# Nanobody replacements against a Streptomyces carrier domain-containing protein

The target was a carrier domain-containing protein from Streptomyces.

Target sequence: MSSVDSLGSTDRTELFDEVRTILVEQCETSPEVAGKLTENDPMSRLGLDSITLAYVFTYFEQKHDLTFENDDIDPLRYTTVGELLDVLATRISEAAAEAR

Starting nanobody, numbered sequentially along the chain: QVQLQESGGGTVQPGGSLKLSCSAAPESDFTPNLMGWFRQAPGQEREFVAGITRKSGIAYYADSVKGRFTISRDNAMNAVYLQMNSVKAEDTAVYYCAALRFEKDGGEPRPKHYWGQGTQVTVSS

Predicted starting complex, target first:
């Protein structure tokens, strides 16, 4: 049985929307393409070059005062958007727990 | 006002090496989250080359330069360096230092982008 997700469904949706916003505002993804992304889409649909990942991880480091590890950013770790969101959600939840 | 200053551009033979440097003025309280390099050849769009994060030191590279270029940083100097090895004619471009700072203003981080004036790299026999 999976552990309770530390981010609820509203939080997961909000997280995905933040990623979409980064893609549109910083990575030149059209709003139409970003809006049609799903968690099952392959990472290649994000046009994932290194700069896209750099922007995504740097944004969340600043927002949550956390530090990503090299393992977090390894492109071989992720095949889908959902797997990226899983890593983001996990690290955000861990940072929140440590800040208490 | 923040000014990024590039240096190290010039002419290099194919297969050769060149090192680019970039820094912000030391007296600024400028602490960018990400610094890196873009390049633009005549008639082409500006393209990402490499970036490095301030906090974790994680380096990111365009596929076209992986294995040939190495980015590094000096956080005390707010400086970033690009070691260009095994250069090719296709690397000929103006190289721009870039920095990204996410500023807090009571909510979501907001990105602010900074650019240098550019330094020419020419790969020719």
């Amino acid at each position: 049985m999976s552990s309770v997700d530390s981010l609820g469904s509203t939080d997961r949706t909000e997280l995905f929307d933040e990623v979409r916003t980064i893609l549109v505002e910083q990575c030149e993804t059209s709003p139409e393409v970003a809006g049609k992304l799903t968690e099952n889409d392959p990472m290649s649909r994000l046009g994932l070059d290194s700069i896209t990942l750099a922007y995504v991880f740097t944004y969340f480091e600043q927002k949550h005062d956390l530090t990503f590890e090299n393992d977090d950013i390894d492109p071989l770790r992720y095949t889908t958007v959902g797997e990226l969101l899983d890593v983001l959600a996990t690290r955000i939840s861990e940072a929140a727990a440590e800040a208490r | 006002q923040v000014q990024l200053q590039e240096s190290g551009g010039g002419t290099v033979q194919p297969g050769g090496s060149l090192k680019l440097s970039c820094s912000a003025a030391p007296e600024s309280d400028f602490t960018p989250n990400l610094m890196g390099w873009f390049r633009q050849a005549p008639g082409q769009e500006r393209e990402f080359v490499a970036g490095i994060t301030r906090k974790s030191g994680i380096a990111y590279y365009a596929d076209s330069v992986k294995g040939r270029f190495t980015i590094s940083r000096d956080n005390a100097m707010n400086a970033v360096y690009l070691q260009m090895n095994s250069v090719k004619a296709e690397d000929t471009a103006v190289y721009y230092c870039a920095a990204l700072r996410f500023e807090k203003d009571g909510g979501e981080p907001r990105p602010k982008h900074y650019w240098g004036q550019g330094t020419q790299v020419t790969v020719s026999s």

All structures and effects on binding described here were computed, not measured.

## CDR2 and CDR1 around the target's Q62 and F68

The first step was S56N in the nanobody's CDR2, where serine hydrogen-bonded to the backbone of target F68. Predicted binding was about the same, and the starting design remained the reference. Asparagine made the same bond, suggesting that either small polar side chain could serve.

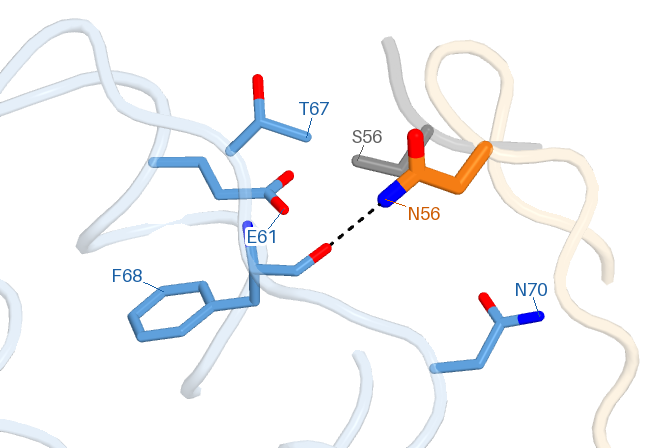
S56N near target E61, T67, F68 and N70, with the old side chain gray, the new one orange and target residues blue. Each close-up shows one of several predicted models, with close polar atoms joined by dashes; the text goes by what most predictions agree on, which may be fewer bonds.

N33Q/I58L replaced a CDR1 asparagine that lay against target T58 and hydrogen-bonded to Q62, and a CDR2 isoleucine touching target I73. The pair was computed to be neutral. Glutamine rested on target Q62 without the bond, while leucine spread over target F68, E69, N70 and I73. Losses and gains may have offset each other.

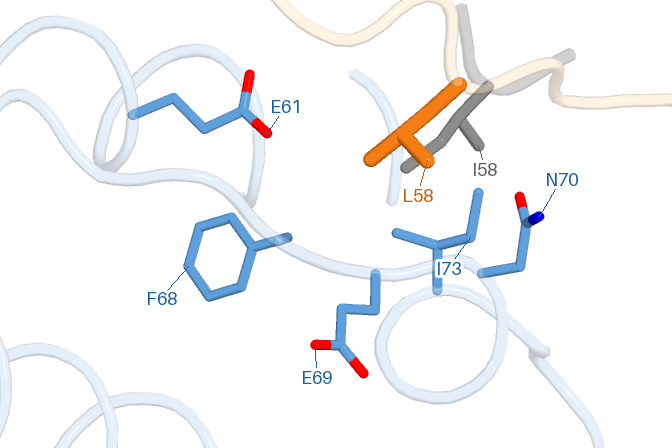
I58L beside target F68, E69, N70 and I73.

## CDR3 and CDR2 along the target's S50–Q62 helix

F102R changed a CDR3 phenylalanine that sat against target T58, Y59 and Q62. The variant was predicted to bind worse, and its modelled placement was too uncertain to read contacts from. A flexible, charged side chain was probably a poor substitute for a ring lying on this helix.

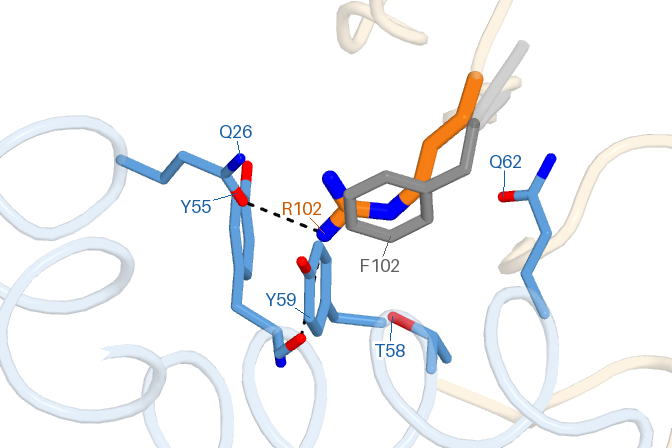
F102R with target Y55, T58, Y59 and Q62.

Y60N/P109L altered a CDR2 tyrosine covering target S50, L53 and A54, and a CDR3 proline against target Y59, Q62 and K63. Predicted binding was weaker, and no reliable arrangement of the complex emerged. Losing the tyrosine's broad surface was a plausible cause, although this step did not separate the replacements.

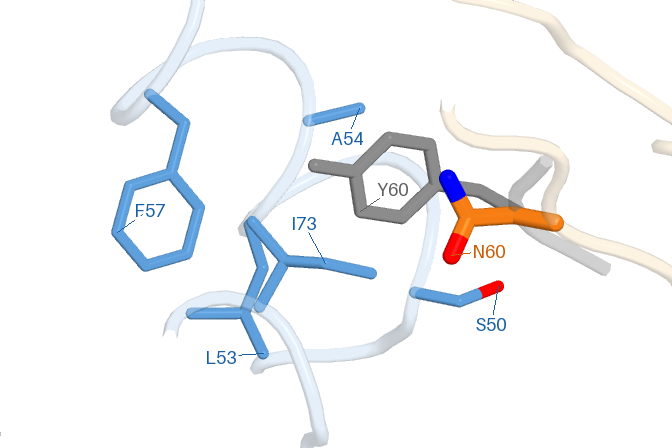
Y60N near target S50, L53 and A54.

P109A changed only that proline, next to target Y59, Q62 and K63. It was expected to make little difference. Alanine just grazed target Q62 and binder N33 lost its hydrogen bond there, while binder K55 traded a hydrogen bond for packing against target E61, D65 and L66. The proline's contacts appeared dispensable.

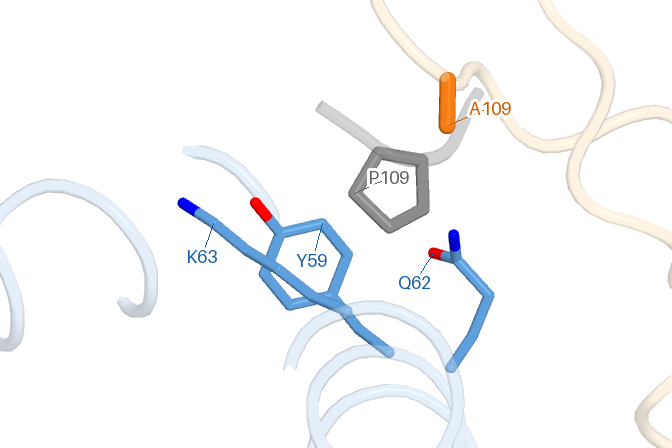
P109A beside target Y59, Q62 and K63.

S56P/F102L replaced the serine bonded to the backbone of target F68 and the ring on target T58, Y59 and Q62. Together they were predicted to diminish binding sharply, and the nanobody could not be placed with confidence. Proline cannot donate a hydrogen bond and leucine lacks an aromatic face, so either or both could have been responsible.

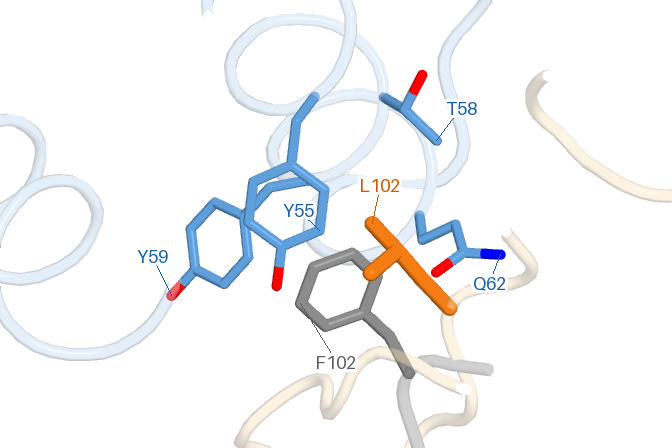
F102L with target Y55, T58, Y59 and Q62.

F102W, still on the starting design, enlarged the ring against target T58, Y59 and Q62. Predicted binding was far stronger, and this variant became the reference. Tryptophan kept those neighbors, reached target Q26 and Y55, and hydrogen-bonded to target T58 and, through its own backbone, to Q62. The indole probably filled the site more fully while supplying a donor that phenylalanine lacks.

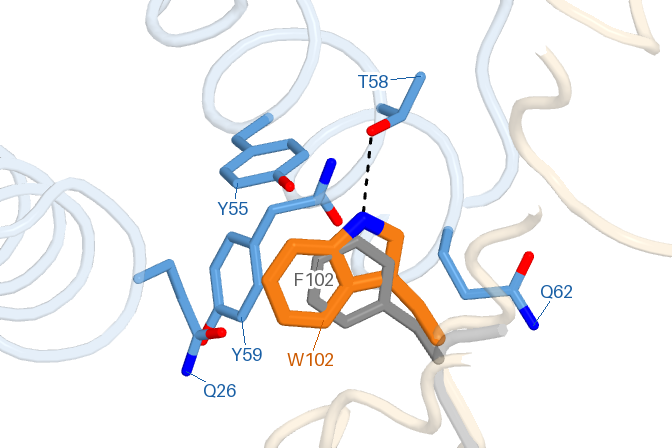
F102W among target Q26, Y55, T58, Y59 and Q62.

## Contacts around the target's T58 and Q26

T53S/P111G trimmed a CDR2 threonine resting on target T58 and a CDR3 proline resting on target Q26. The pair was computed to be favorable and joined W102 in the new reference. Serine only brushed target T58 and E61, as glycine did Q26. Binder L34 now reached target T58, and binder K55 leaned on target D65 and L66. Smaller residues may have let the loops settle, but neither replacement could be credited alone.

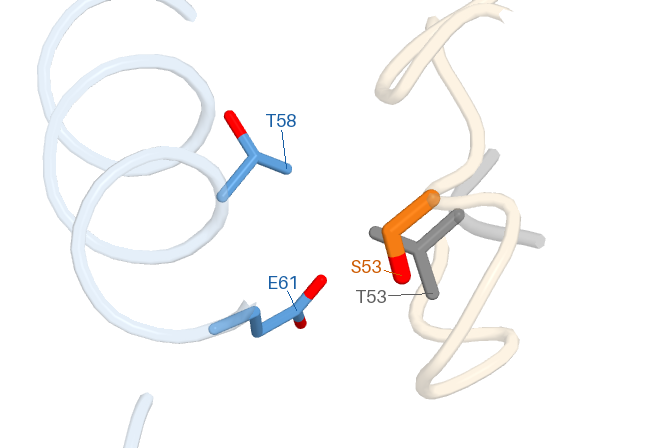
T53S beside target T58 and E61.

K104P/H113T changed two CDR3 residues, a lysine against target Q62 and a histidine hydrogen-bonded to target Y55. Predicted binding hardly moved, so the reference stood. Proline made marginal contact with target Q62, and threonine with target Q26. A new hydrogen bond from the backbone of binder G111 to target Q26 may have compensated.

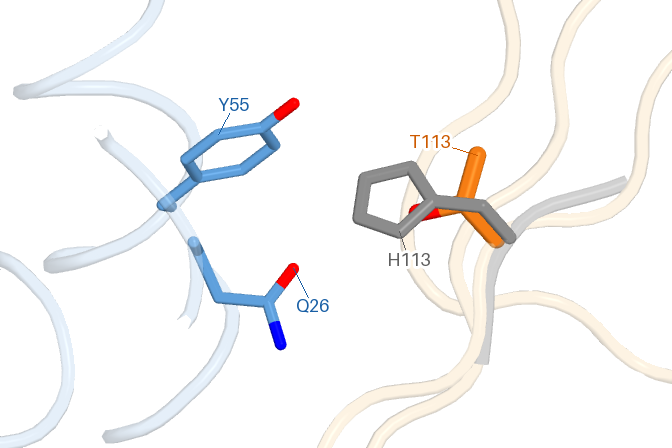
H113T near target Q26 and Y55.

## The patch around the target's A54

L34F/Y60L replaced a CDR1 leucine on target A54, Y55 and T58, and the tyrosine on target L53 and A54. This combination was expected to hurt binding. Phenylalanine met target I51, A54 and Y55, while the new leucine lay against target S50, I51 and I73. Binder F48 and Y61 lost their hold on target S50, and binder H113 its bond to target Y55. Redistributing bulk seemed to have shifted the interface. Both variants lacking binder Y60 had fared worse, though each carried a second change.

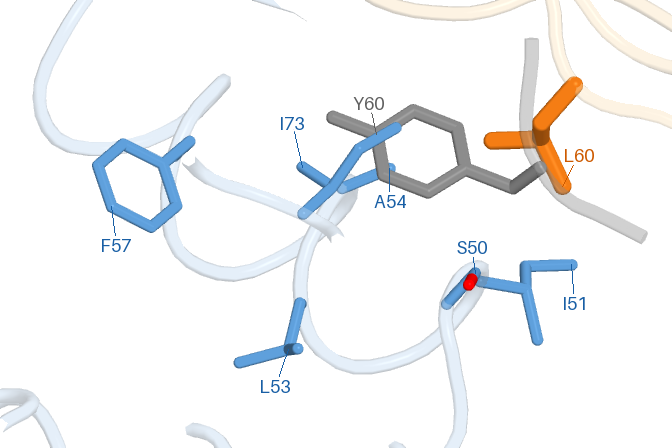
Y60L with target S50, I51, L53, A54 and I73.

## The CDR3 and CDR2 flanks

P109L came next, at a proline that in the current reference touched target E18, T21, I22 and Y59. The computed effect was negligible. Leucine lay against target Y59, Q62 and K63, and binder R110 gained a salt bridge to target E25, perhaps balancing the lost backbone bonds from binder W102 and E103 to target Q62. This tolerance pointed toward Y60N as the earlier liability, albeit in a different background.

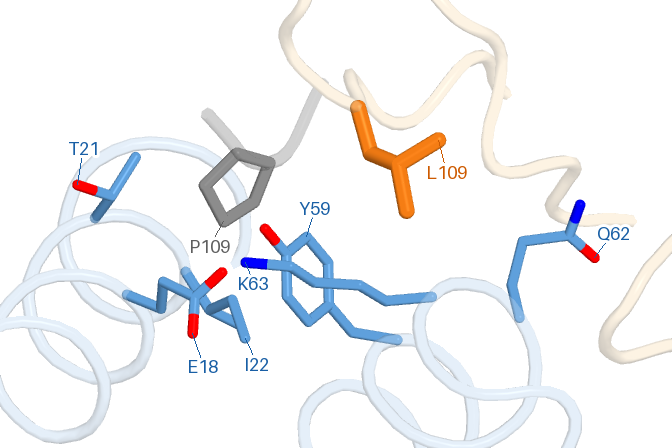
P109L with target E18, T21, I22, Y59, Q62 and K63.

S53T/H113K restored threonine where serine skimmed target T58 and E61, and replaced the histidine bonded to target Y55. The design was predicted to bind worse. Threonine again pressed on target T58, while lysine lay along target Q26 and Y55 and bonded to the Q26 backbone. Binder L34 lost contact with target T58, possibly crowded out by the extra methyl group, though the lysine could also have contributed.

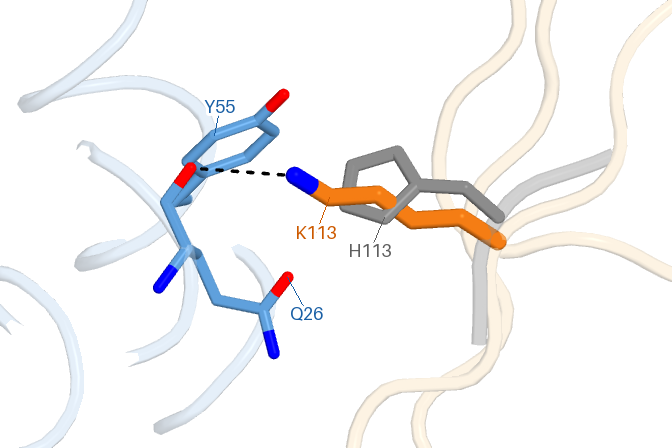
H113K beside target Q26 and Y55.

S56M/P109K removed a serine hydrogen-bonded to target E61 and the F68 backbone, along with the proline on target E18, T21, I22 and Y59. Much weaker binding was predicted. Methionine touched only target T67 and lysine scarcely reached target E25, although binder R110 gained a salt bridge to target E18. Since binder position 109 had tolerated alanine and leucine, losing the serine's bonds was the likelier cause, but lysine was not tested alone.

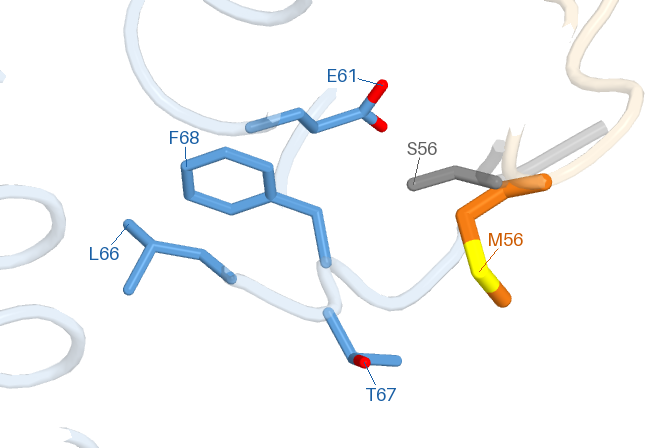
S56M near target E61, L66, T67 and F68.

## Along the CDR3 loop

D105A removed a CDR3 carboxylate that had no lasting contact with the target. Predicted binding was essentially unchanged. Alanine found no steady partner either, consistent with a position outside the interface.

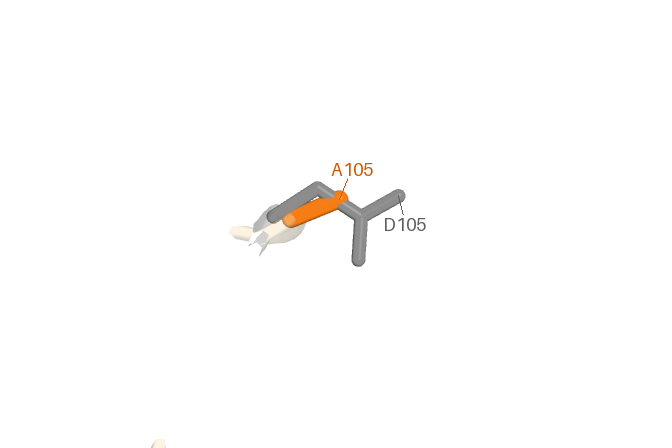
D105A, with no target residue close enough to be drawn.

R101T shortened a CDR3 arginine that likewise had no stable partner on the target. It was expected neither to help nor to hurt. Threonine also stayed clear, and the loss of binder E103's backbone bond to target Q62 apparently mattered little.

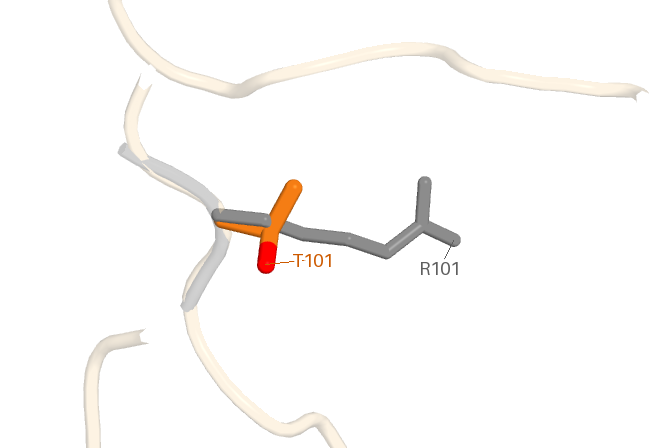
R101T, with no target residue near enough to show.

H113T, now alone, replaced the histidine hydrogen-bonded to target Y55. It was predicted to bind about as well as the reference, which was kept. Threonine made only glancing contact with target Q26, and the backbone of binder G111 again bonded to that glutamine, so one hydrogen bond may have stood in for another.

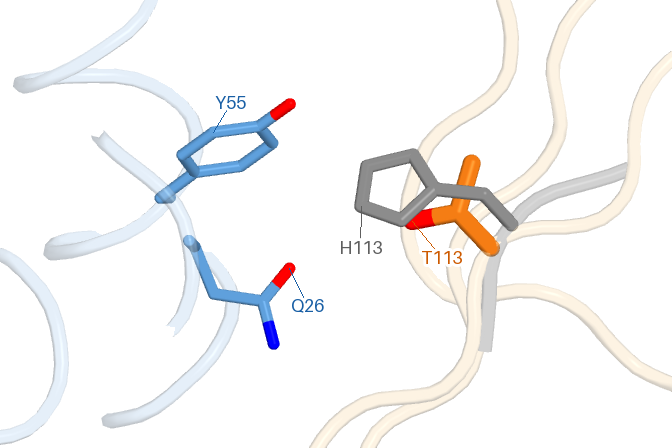
H113T with target Q26 and Y55.

## The whole interface

The best design carried T53S/F102W/P111G and was predicted to bind far better than the start, with a confidently modelled interface.

Final sequence: QVQLQESGGGTVQPGGSLKLSCSAAPESDFTPNLMGWFRQAPGQEREFVAGISRKSGIAYYADSVKGRFTISRDNAMNAVYLQMNSVKAEDTAVYYCAALRWEKDGGEPRGKHYWGQGTQVTVSS

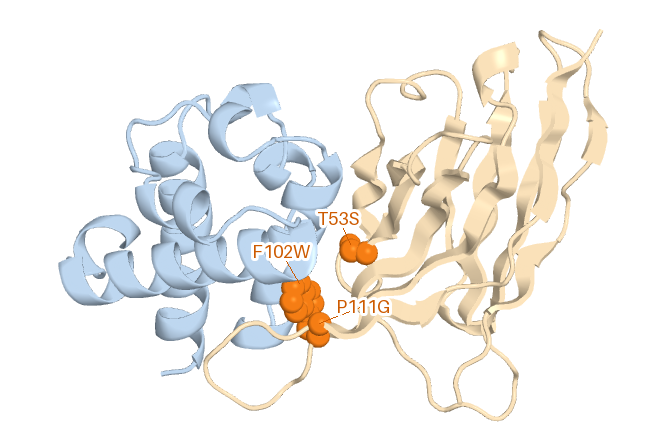
The final complex, with the target pale blue, the nanobody pale orange and the side chains changed by T53S/F102W/P111G as orange spheres.

Above all, the predictions favored a large aromatic residue at binder position 102, where tryptophan lay among target I22, Q26, Y55, T58 and Y59 and hydrogen-bonded to T58. Less directly, they supported keeping binder L34 and Y60 over the patch around target A54, and a small hydrogen-bonding side chain at binder position 56 for the backbone of target F68. Small residues at binder positions 53 and 111 were favored as a pair, while positions 101, 105, 109 and 113 each tolerated at least one replacement without gain.

The predictions argued against arginine at binder position 102. On the evidence of paired replacements only, they also discouraged leucine there, proline or methionine at 56, a smaller side chain at 60, and threonine at 53 combined with lysine at 113.